We begin with the surface that the binder covers. The target is a DUF1653 domain-containing protein from bacteria, and the covered patch is mostly strands with a few loops beside them. Greasy and aromatic side chains share it with charged ones and exposed backbone. The binder is a small helical protein of 93 residues. Everything here, the structures and the binding outcomes alike, is computed, and only experiments could confirm it.

Target sequence: MKINNELFLWGQYKHYKGHSCVVIGEAMHSETLEELVIYTHDGKLWCRPKKMFLENIEIDGKIIPRFQFIETKNHMPKGKANENLL
Starting binder sequence: GLENLSFEEKQDLFLDELMRLHRLAEEKGLEEEYNNFLTDLAIRAAAGVSLIEAFKNPSSKKGREALEKLIEKGVDFSRLEEIMKALAKNSSQ

Modelled complex:
């Protein structure tokens, strides 16, 4: 059974090499017309082709997602006090 | 201020502020402008331009017009800019 990845806005994903990122949007590159995924990692913004973000890869004979969905960052800060600290 | 926050806390603020701005743009009927703004910013950052420089100097007409319209319609980016500056100070931790 093949695992199909979906793109979830504000979704946390784990790259097969171990680092985490959060998807914050998707776009079409105005010059190349390639669909892109926009995500945060390490306090920066990144983008890559949507096809590559969602593809499966083969590692040690096992087919796994390049980016494994973990959870949605559907975060609403608890209480306004936390927002006031910001 | 932001000076007392860890790098991880600043990253959380960055994500939270992007979420807030996205929702605000949706409420104002400006989601397309927000997406155009974010797209320009992300493509510039992916090419190695700092977030602050990319924000202050949109490279595409579409991105520049989007930012101008968002500001005209009352979207305040000063908090996002503050967070991006704080992240730049601590990015090497």
């Amino acid at each position: 059974m093949k695992i199909n990845n979906e793109l979830f806005l504000w979704g946390q994903y784990k790259h097969y090499k171990g680092h985490s990122c959060v998807v914050i949007g998707e776009a079409m590159h105005s010059e190349t017309l390639e669909e892109l995924v926009i995500y945060t990692h390490d306090g920066k913004l990144w983008c890559r082709p949507k096809k590559m973000f969602l593809e499966n890869i083969e590692i040690d004979g096992k087919i796994i997602p390049r980016f494994q969905f973990i959870e949605t960052k559907n975060h609403m800060p608890k209480g306004k006090a936390n927002e006031n600290l910001l | 201020g932001l000076e007392n926050l860890s790098f991880e806390e600043k990253q959380d603020l960055f994500l939270d502020e992007l979420m807030r701005l996205h929702r605000l743009a949706e409420e104002k009927g400006l989601e397309e402008e927000y997406n155009n703004f974010l797209t320009d910013l992300a493509i510039r950052a992916a090419a190695g331009v700092s977030l602050i420089e990319a924000f202050k100097n949109p490279s595409s007409k579409k991105g520049r017009e989007a930012l101008e319209k968002l500001i005209e319609k009352g979207v305040d980016f000063s908090r996002l800019e503050e967070i991006m500056k704080a992240l730049a100070k601590n990015s090497s931790q």

On the target, Trp10, Val22, Ile24, Ile38 and Leu45 offer greasy surface, Asp42 and Gly43 sit in a loop, and His75 lies in another. The binder's helix 1 runs Phe7, Gln11, Phe14, Leu15, Leu18, Met19 and His22 across this patch. Helix 2 adds Leu38, Thr39, Leu41, Ala42, Ile43 and Ala45, mostly over Ile24, Ile38 and Leu45. Leu51 on helix 3 meets Leu45, and Leu87 on helix 5 meets Gly43. This is our first baseline.

## M19E/H22Q

Both swaps sit on helix 1 of the binder. Met19 rests against the target's Trp10 and Asn74, and His22 also touches Trp10. Glutamate brings a negative charge, and glutamine is polar but neutral.

Binding of the binder after M19E/H22Q is predicted to be much worse than that of the baseline, which stays. The model finds no reliable placement for either new side chain, so there are no new contacts to read. One likely factor is that a charged group makes a poor replacement for methionine against tryptophan.

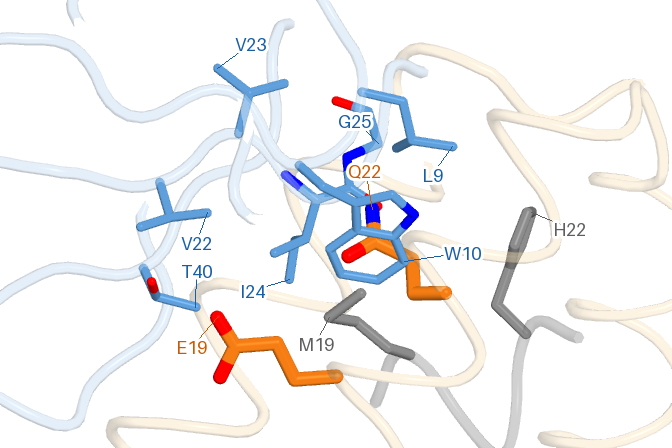
M19E and H22Q on the binder, with the old side chains in gray, the new ones in orange and target residues such as Trp10, Val22 and Ile24 in blue. The close-ups each come from a single predicted structure, whose polar contacts are dashed; the description keeps to bonds found in a majority of the models.

## F14Y/A45F

Phe14, in the middle of helix 1, packs against the target's Thr40 and Leu45. Ala45, on helix 2, also touches Leu45. One swap adds a hydroxyl to a ring, and the other puts a ring where there was only a methyl.

F14Y/A45F may render the binder, relative to the baseline, far less potent at binding the target, by prediction. The baseline stays. Neither new residue gets a trustworthy position. The bulk of Phe45 or the added polarity of Tyr14 could be at fault, and this design can't tell us which.

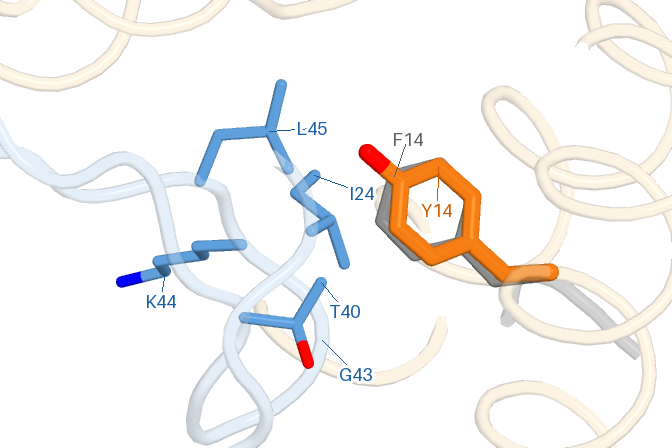
F14Y on the binder, near the target's Thr40, Gly43, Lys44 and Leu45.

## M19Q/L38R

Here is Met19 again, the neighbor of Trp10 and Asn74, now changed to neutral glutamine. On helix 2, Leu38 lies against the target's Ile24 and Ile38, and it becomes arginine.

The M19Q/L38R design is built from the baseline. Toward the target, it is predicted to be much the weaker binder, so nothing is carried forward. The interface is again too uncertain to read. Arginine's charge probably suits the two isoleucines badly, though the glutamine may share the blame.

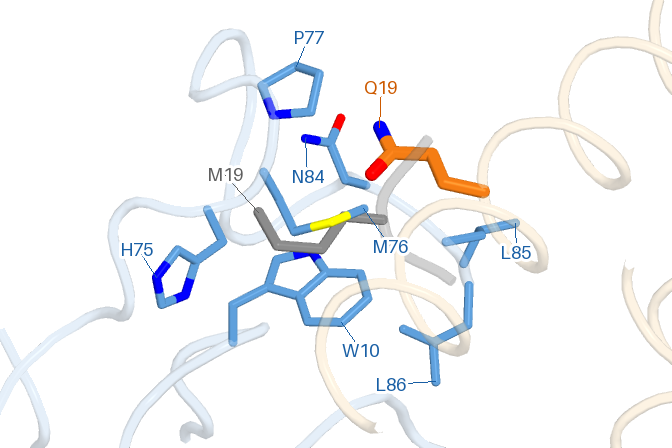
M19Q on the binder, near the target's Trp10, His75, Met76 and Pro77.

## M19E/L38F

Glutamate returns at position 19, facing Trp10 and Asn74. This time Leu38 stays greasy but grows, becoming phenylalanine beside the target's Ile24 and Ile38.

Binding of the binder after M19E/L38F is predicted to be far worse than that of the baseline, which we keep. No dependable contacts emerge for either residue. Charge at position 19 is again a plausible cost, but the larger ring at 38 arrives with it, and the two can't be separated.

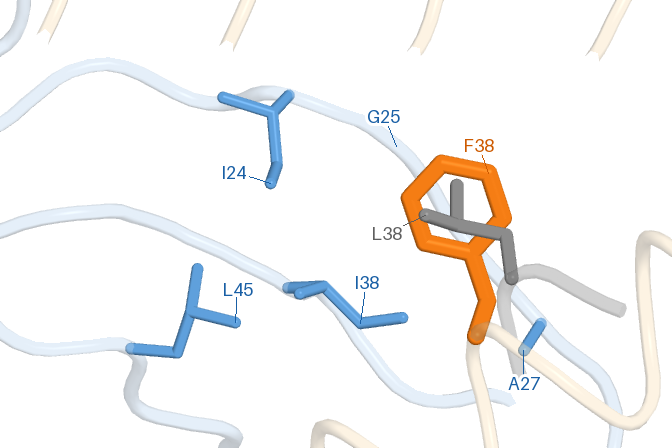
L38F on the binder, near the target's Ile24, Ala27, Ile38 and Leu45.

## M19E/R23K

Glutamate comes in at position 19 once more. Its partner is a gentle swap one turn along helix 1: Arg23, which only grazes the target's His75, becomes lysine and keeps its positive charge.

M19E/R23K may render the binder, relative to the baseline, much less potent at binding the target, as the model sees it. The baseline holds. The new side chains can't be placed with confidence. Since R23K preserves charge at a marginal contact, the glutamate is the likelier problem, but that remains an inference.

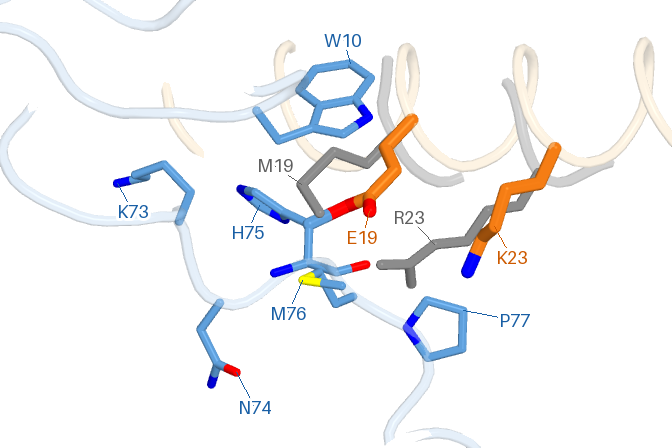
M19E and R23K on the binder, near the target's Trp10, Asn74, His75 and Pro77.

## Q11M/L13V

Gln11 packs on the target's Asp42 and Gly43, and its side chain hydrogen-bonds to the backbone of Gly43. It becomes methionine. Leu13, also on helix 1, has no steady contact with the target, and it becomes the smaller valine.

The Q11M/L13V design is built from the baseline. Toward the target, it is predicted to be the weaker binder by a wide margin, and it is set aside. The model gives no clear view of the new contacts. Methionine can't replace glutamine's side-chain hydrogen bond, which may explain part of the loss.

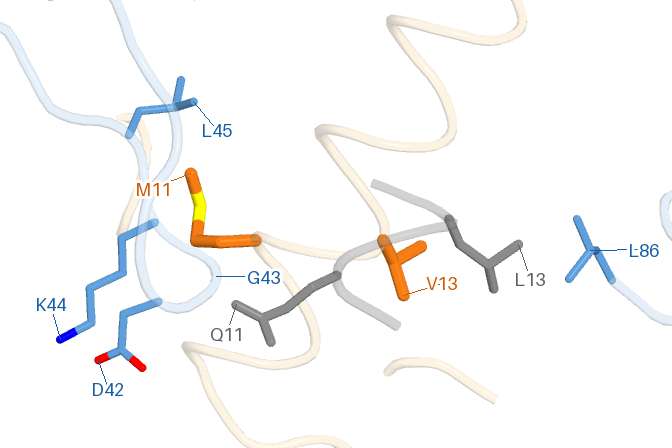
Q11M and L13V on the binder, near the target's Asp42, Gly43, Lys44 and Leu45.

## M19F/A46M

Now position 19 receives an aromatic ring in place of the methionine that meets Trp10 and Asn74. On helix 2, Ala46 makes only slight contact with the target's Leu45 and Cys47, and it becomes the longer methionine.

Binding of the binder after M19F/A46M is predicted to be worse than that of the baseline, which remains in place. This time the contacts are readable. Phe19 covers Trp10 and His75, and Met46 reaches Trp46 and Cys47. Leu15 gains Thr40 but loses Lys73. On paper that looks like a fair trade, so the contacts don't explain the drop.

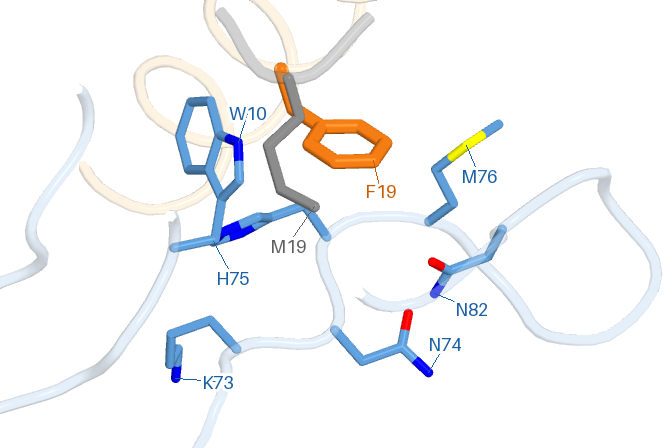
M19F on the binder, near the target's Trp10, Asn74, His75 and Met76.

## A46F/L87M

Ala46, with its light touch on Leu45 and Cys47, now becomes phenylalanine. On helix 5, Leu87 packs on the target's Gly43, and it becomes methionine.

A46F/L87M may render the binder, relative to the baseline, far less potent at binding the target, according to the prediction. The baseline is unchanged. Neither side chain settles into a believable position. A ring is a large addition where alanine sat, so crowding is a reasonable guess.

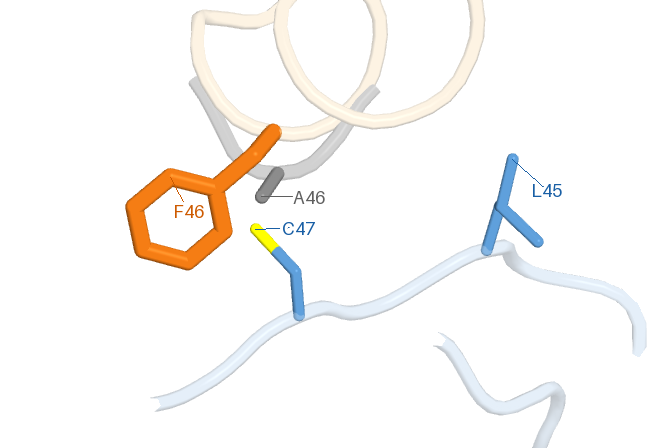
A46F on the binder, near the target's Leu45 and Cys47.

## F14Y/M19L

Tyrosine returns at position 14, where phenylalanine packs on Thr40 and Leu45. Met19, on Trp10 and Asn74, becomes leucine, which is still greasy but shaped differently.

The F14Y/M19L design is built from the baseline. Toward the target, it is predicted to be much the weaker binder, and neither swap is kept. Tyr14 holds Thr40 but no longer packs on Leu45. Leu19 touches Trp10, His75 and Met76, while Leu18 and His22 both let go of Trp10 and Leu15 loses Lys73. The thinner greasy contact probably matters, whichever swap causes it.

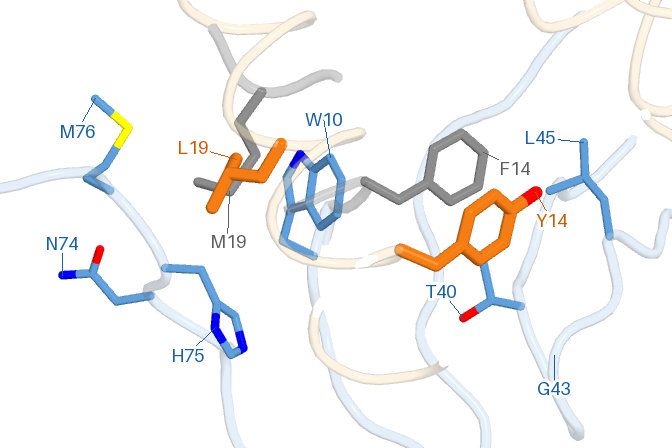
F14Y and M19L on the binder, near the target's Trp10, Thr40, Leu45 and His75.

## R23F/L51Q

Arg23, at the edge near His75, becomes phenylalanine. Leu51, on helix 3, packs on the target's Leu45, and it becomes glutamine, trading grease for polarity.

Binding of the binder after R23F/L51Q is predicted to be better than that of the baseline. Both swaps carry forward, and this design is the new baseline. Gln51 hydrogen-bonds to the backbone of Gly43 and Leu45 and packs on Lys44. Phe23 only brushes Trp10. Phe14 adds Gly43 and Lys44, and Ala46 now packs on Trp46, though Leu18 leaves Trp10. The new hydrogen bonds are the likeliest source of the gain, but the swaps were not tried apart.

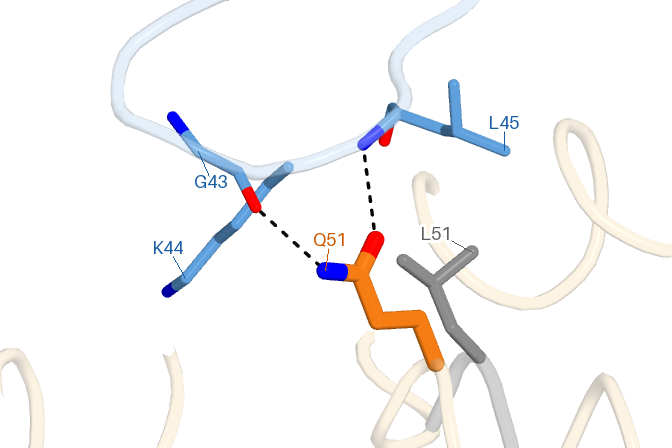
L51Q on the binder, near the target's Gly43, Lys44 and Leu45.

## L13M/L87F

From the new baseline, Leu13, still without steady target contact, becomes methionine. Leu87, packed on Gly43, becomes phenylalanine.

L13M/L87F may render the binder, relative to the baseline, less potent at binding the target, if the model is right. The baseline stays. Met13 still finds no steady partner, Phe87 stays on Gly43, and Met19 adds His75. Nothing in these contacts accounts for the loss.

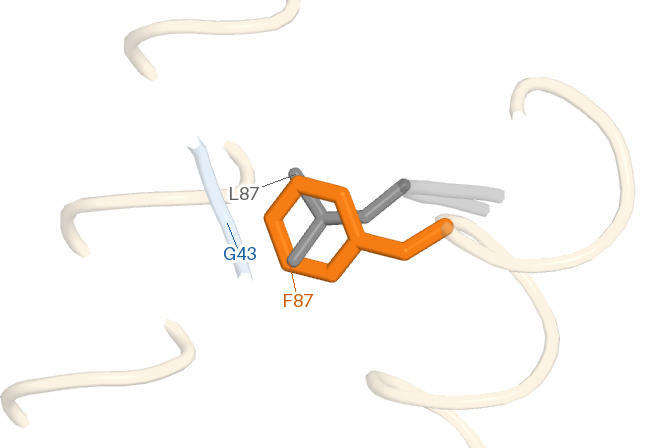
L87F on the binder, near the target's Gly43.

## F14V/M19A

Two large helix 1 side chains shrink here. Phe14 now spans Thr40, Gly43, Lys44 and Leu45, and it becomes valine. Met19, on Trp10, becomes alanine.

The F14V/M19A design is built from the baseline. Toward the target, it is predicted to be by far the weaker binder, and the baseline stands. Val14 has no steady contact left, while Ala19 keeps Trp10 and adds Pro77. Around them, Gln11 loses Asp42, His22 loses Trp10 and Leu38 loses Ile38. Valine is probably too small to fill the space of the phenylalanine.

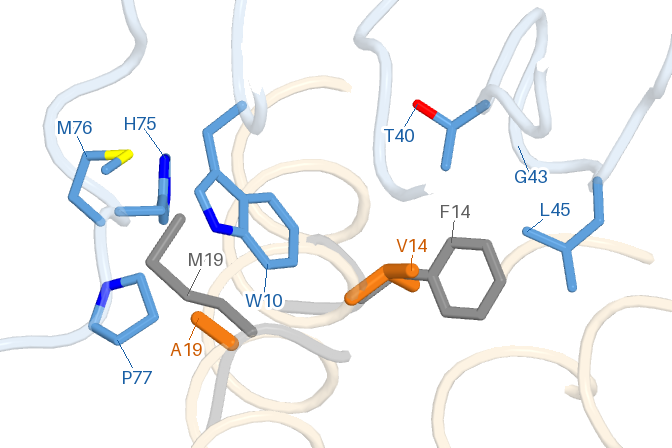
F14V and M19A on the binder, near the target's Trp10, Thr40, Leu45 and Pro77.

## Q11E/A46Q

Gln11, packed on Asp42, becomes glutamate, nearly the same size but negatively charged. Ala46, now on Trp46, becomes glutamine.

Binding of the binder after Q11E/A46Q is predicted to be on par with that of the baseline, which is kept. Glu11 hydrogen-bonds to the backbone of Gly43 but sits close to Asp42, a like charge. Gln46 packs on Trp46 and Cys47 and hydrogen-bonds to the backbone of Cys47. A cost at 11 may be offsetting a benefit at 46.

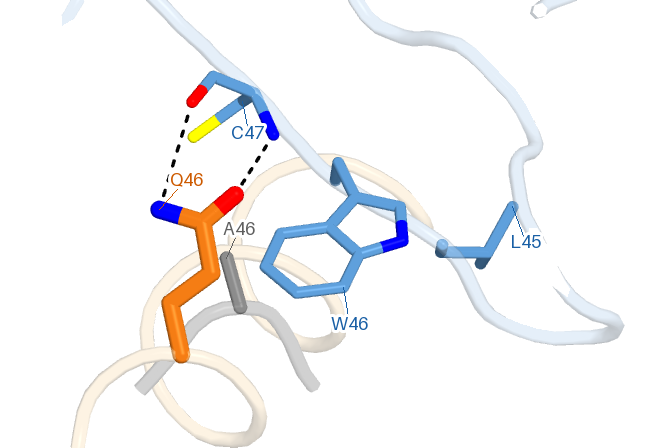
A46Q on the binder, near the target's Leu45, Trp46 and Cys47.

## Q11Y/H22M

Gln11 now becomes tyrosine beside Asp42. His22, against Trp10, becomes methionine.

Q11Y/H22M may render the binder, relative to the baseline, less potent at binding the target, in the model's estimate. The baseline holds. Tyr11 packs on Thr40 and Gly43 and hydrogen-bonds to Thr40, including its backbone. Met22 covers Leu9 and Trp10. These contacts look respectable, and they don't tell us why the design falls behind.

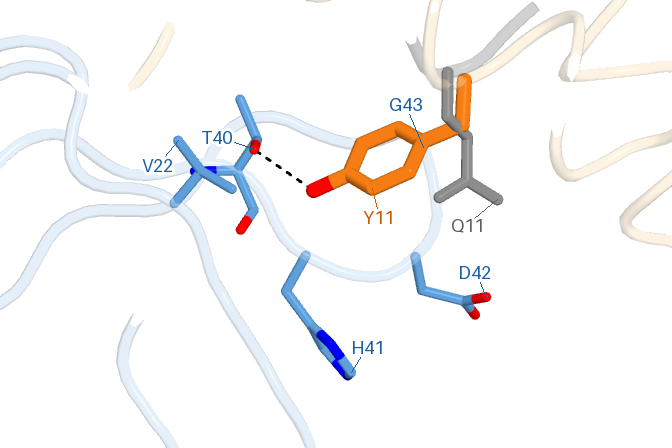
Q11Y on the binder, near the target's Val22, Thr40, Asp42 and Gly43.

## T39A/A46Q

Glutamine returns at position 46, where alanine packs on Trp46. Alongside it on helix 2, Thr39, which touches the target's Ala27, is trimmed to alanine.

The T39A/A46Q design is built from the baseline. Toward the target, it is predicted to be the stronger binder, so both swaps carry forward and we have a new baseline. Gln46 keeps Trp46 and hydrogen-bonds to the backbone of Cys47, while Ala39 packs on Ile38. Leu18 gains Ile24 and Leu45, and Asn35 gains Glu26, against a few losses on helix 2. The added hydrogen bond probably helps, though T39A may contribute too.

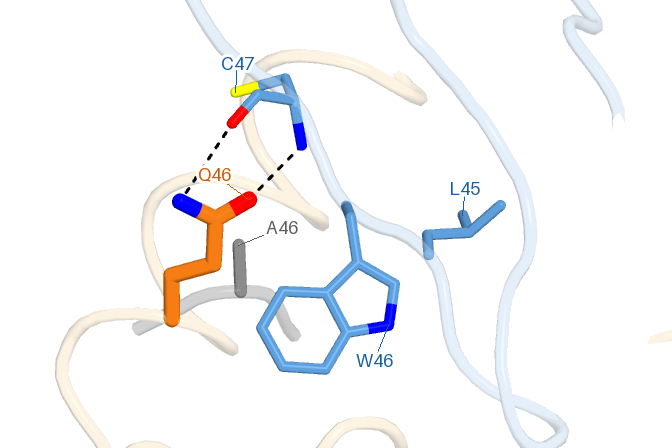
A46Q on the binder, near the target's Leu45, Trp46 and Cys47.

## R20K/L41M

Arg20, on helix 1, has no steady target contact, and it becomes lysine. Leu41, on helix 2, packs on Leu45, and it becomes methionine.

Binding of the binder after R20K/L41M is predicted to be on par with that of the baseline, which stays. Lys20 picks up Pro77, as does Phe23, and Met41 remains on Leu45. Both swaps preserve the basic chemistry, charge for charge and grease for grease, which fits the small effect.

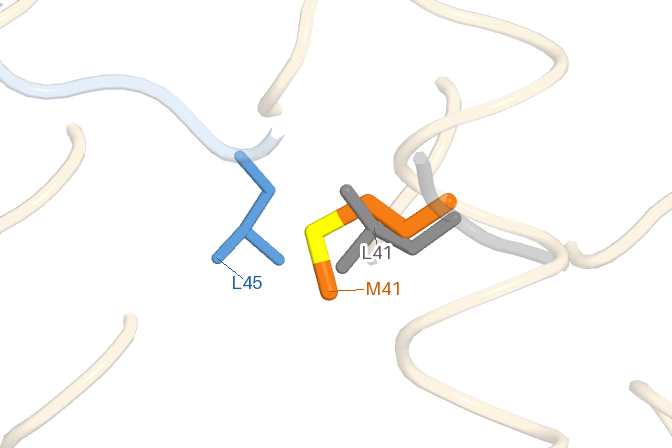
L41M on the binder, near the target's Leu45.

## What this target wants

The best design overall is the T39A/A46Q design, which also carries R23F and L51Q. It is predicted to bind much more strongly than the start.

Final binder sequence: GLENLSFEEKQDLFLDELMRLHFLAEEKGLEEEYNNFLADLAIRAQAGVSQIEAFKNPSSKKGREALEKLIEKGVDFSRLEEIMKALAKNSSQ

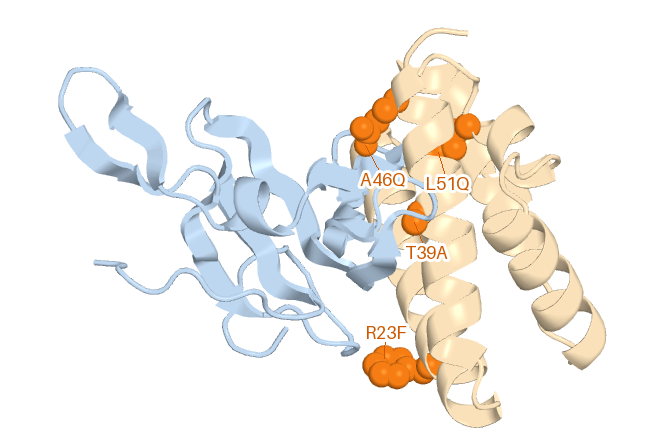
The whole final complex, with the target in pale blue, the binder in pale orange and the side chains that differ from the start as orange spheres.

The predictions favor a greasy center with polar side chains that reach exposed backbone. On helix 1, keep Phe14 over Gly43, Lys44 and Leu45, since tyrosine and valine both came with large predicted losses. Keep Met19 on Trp10. Glutamate, glutamine, phenylalanine, leucine and alanine all appeared there in weaker designs, though always with a partner swap.

On helix 2, position 38 favors leucine near Ile38 and Leu45. Arginine and phenylalanine both did badly there, again in company. Position 41 seems to accept leucine or methionine.

Glutamine suits three places. Gln11 and Gln51 both hydrogen-bond to the backbone of Gly43, and Gln46 does the same with Cys47. At 11, methionine and tyrosine came with losses, and glutamate only broke even beside Asp42. At 46, phenylalanine and methionine sat in weaker designs.

So avoid charge against Trp10 or the isoleucines, be wary of extra bulk on helix 2, and don't trust contacts alone, because several well-packed designs still fell behind. Because the swaps came in pairs, each of these lessons is a lead to test one swap at a time.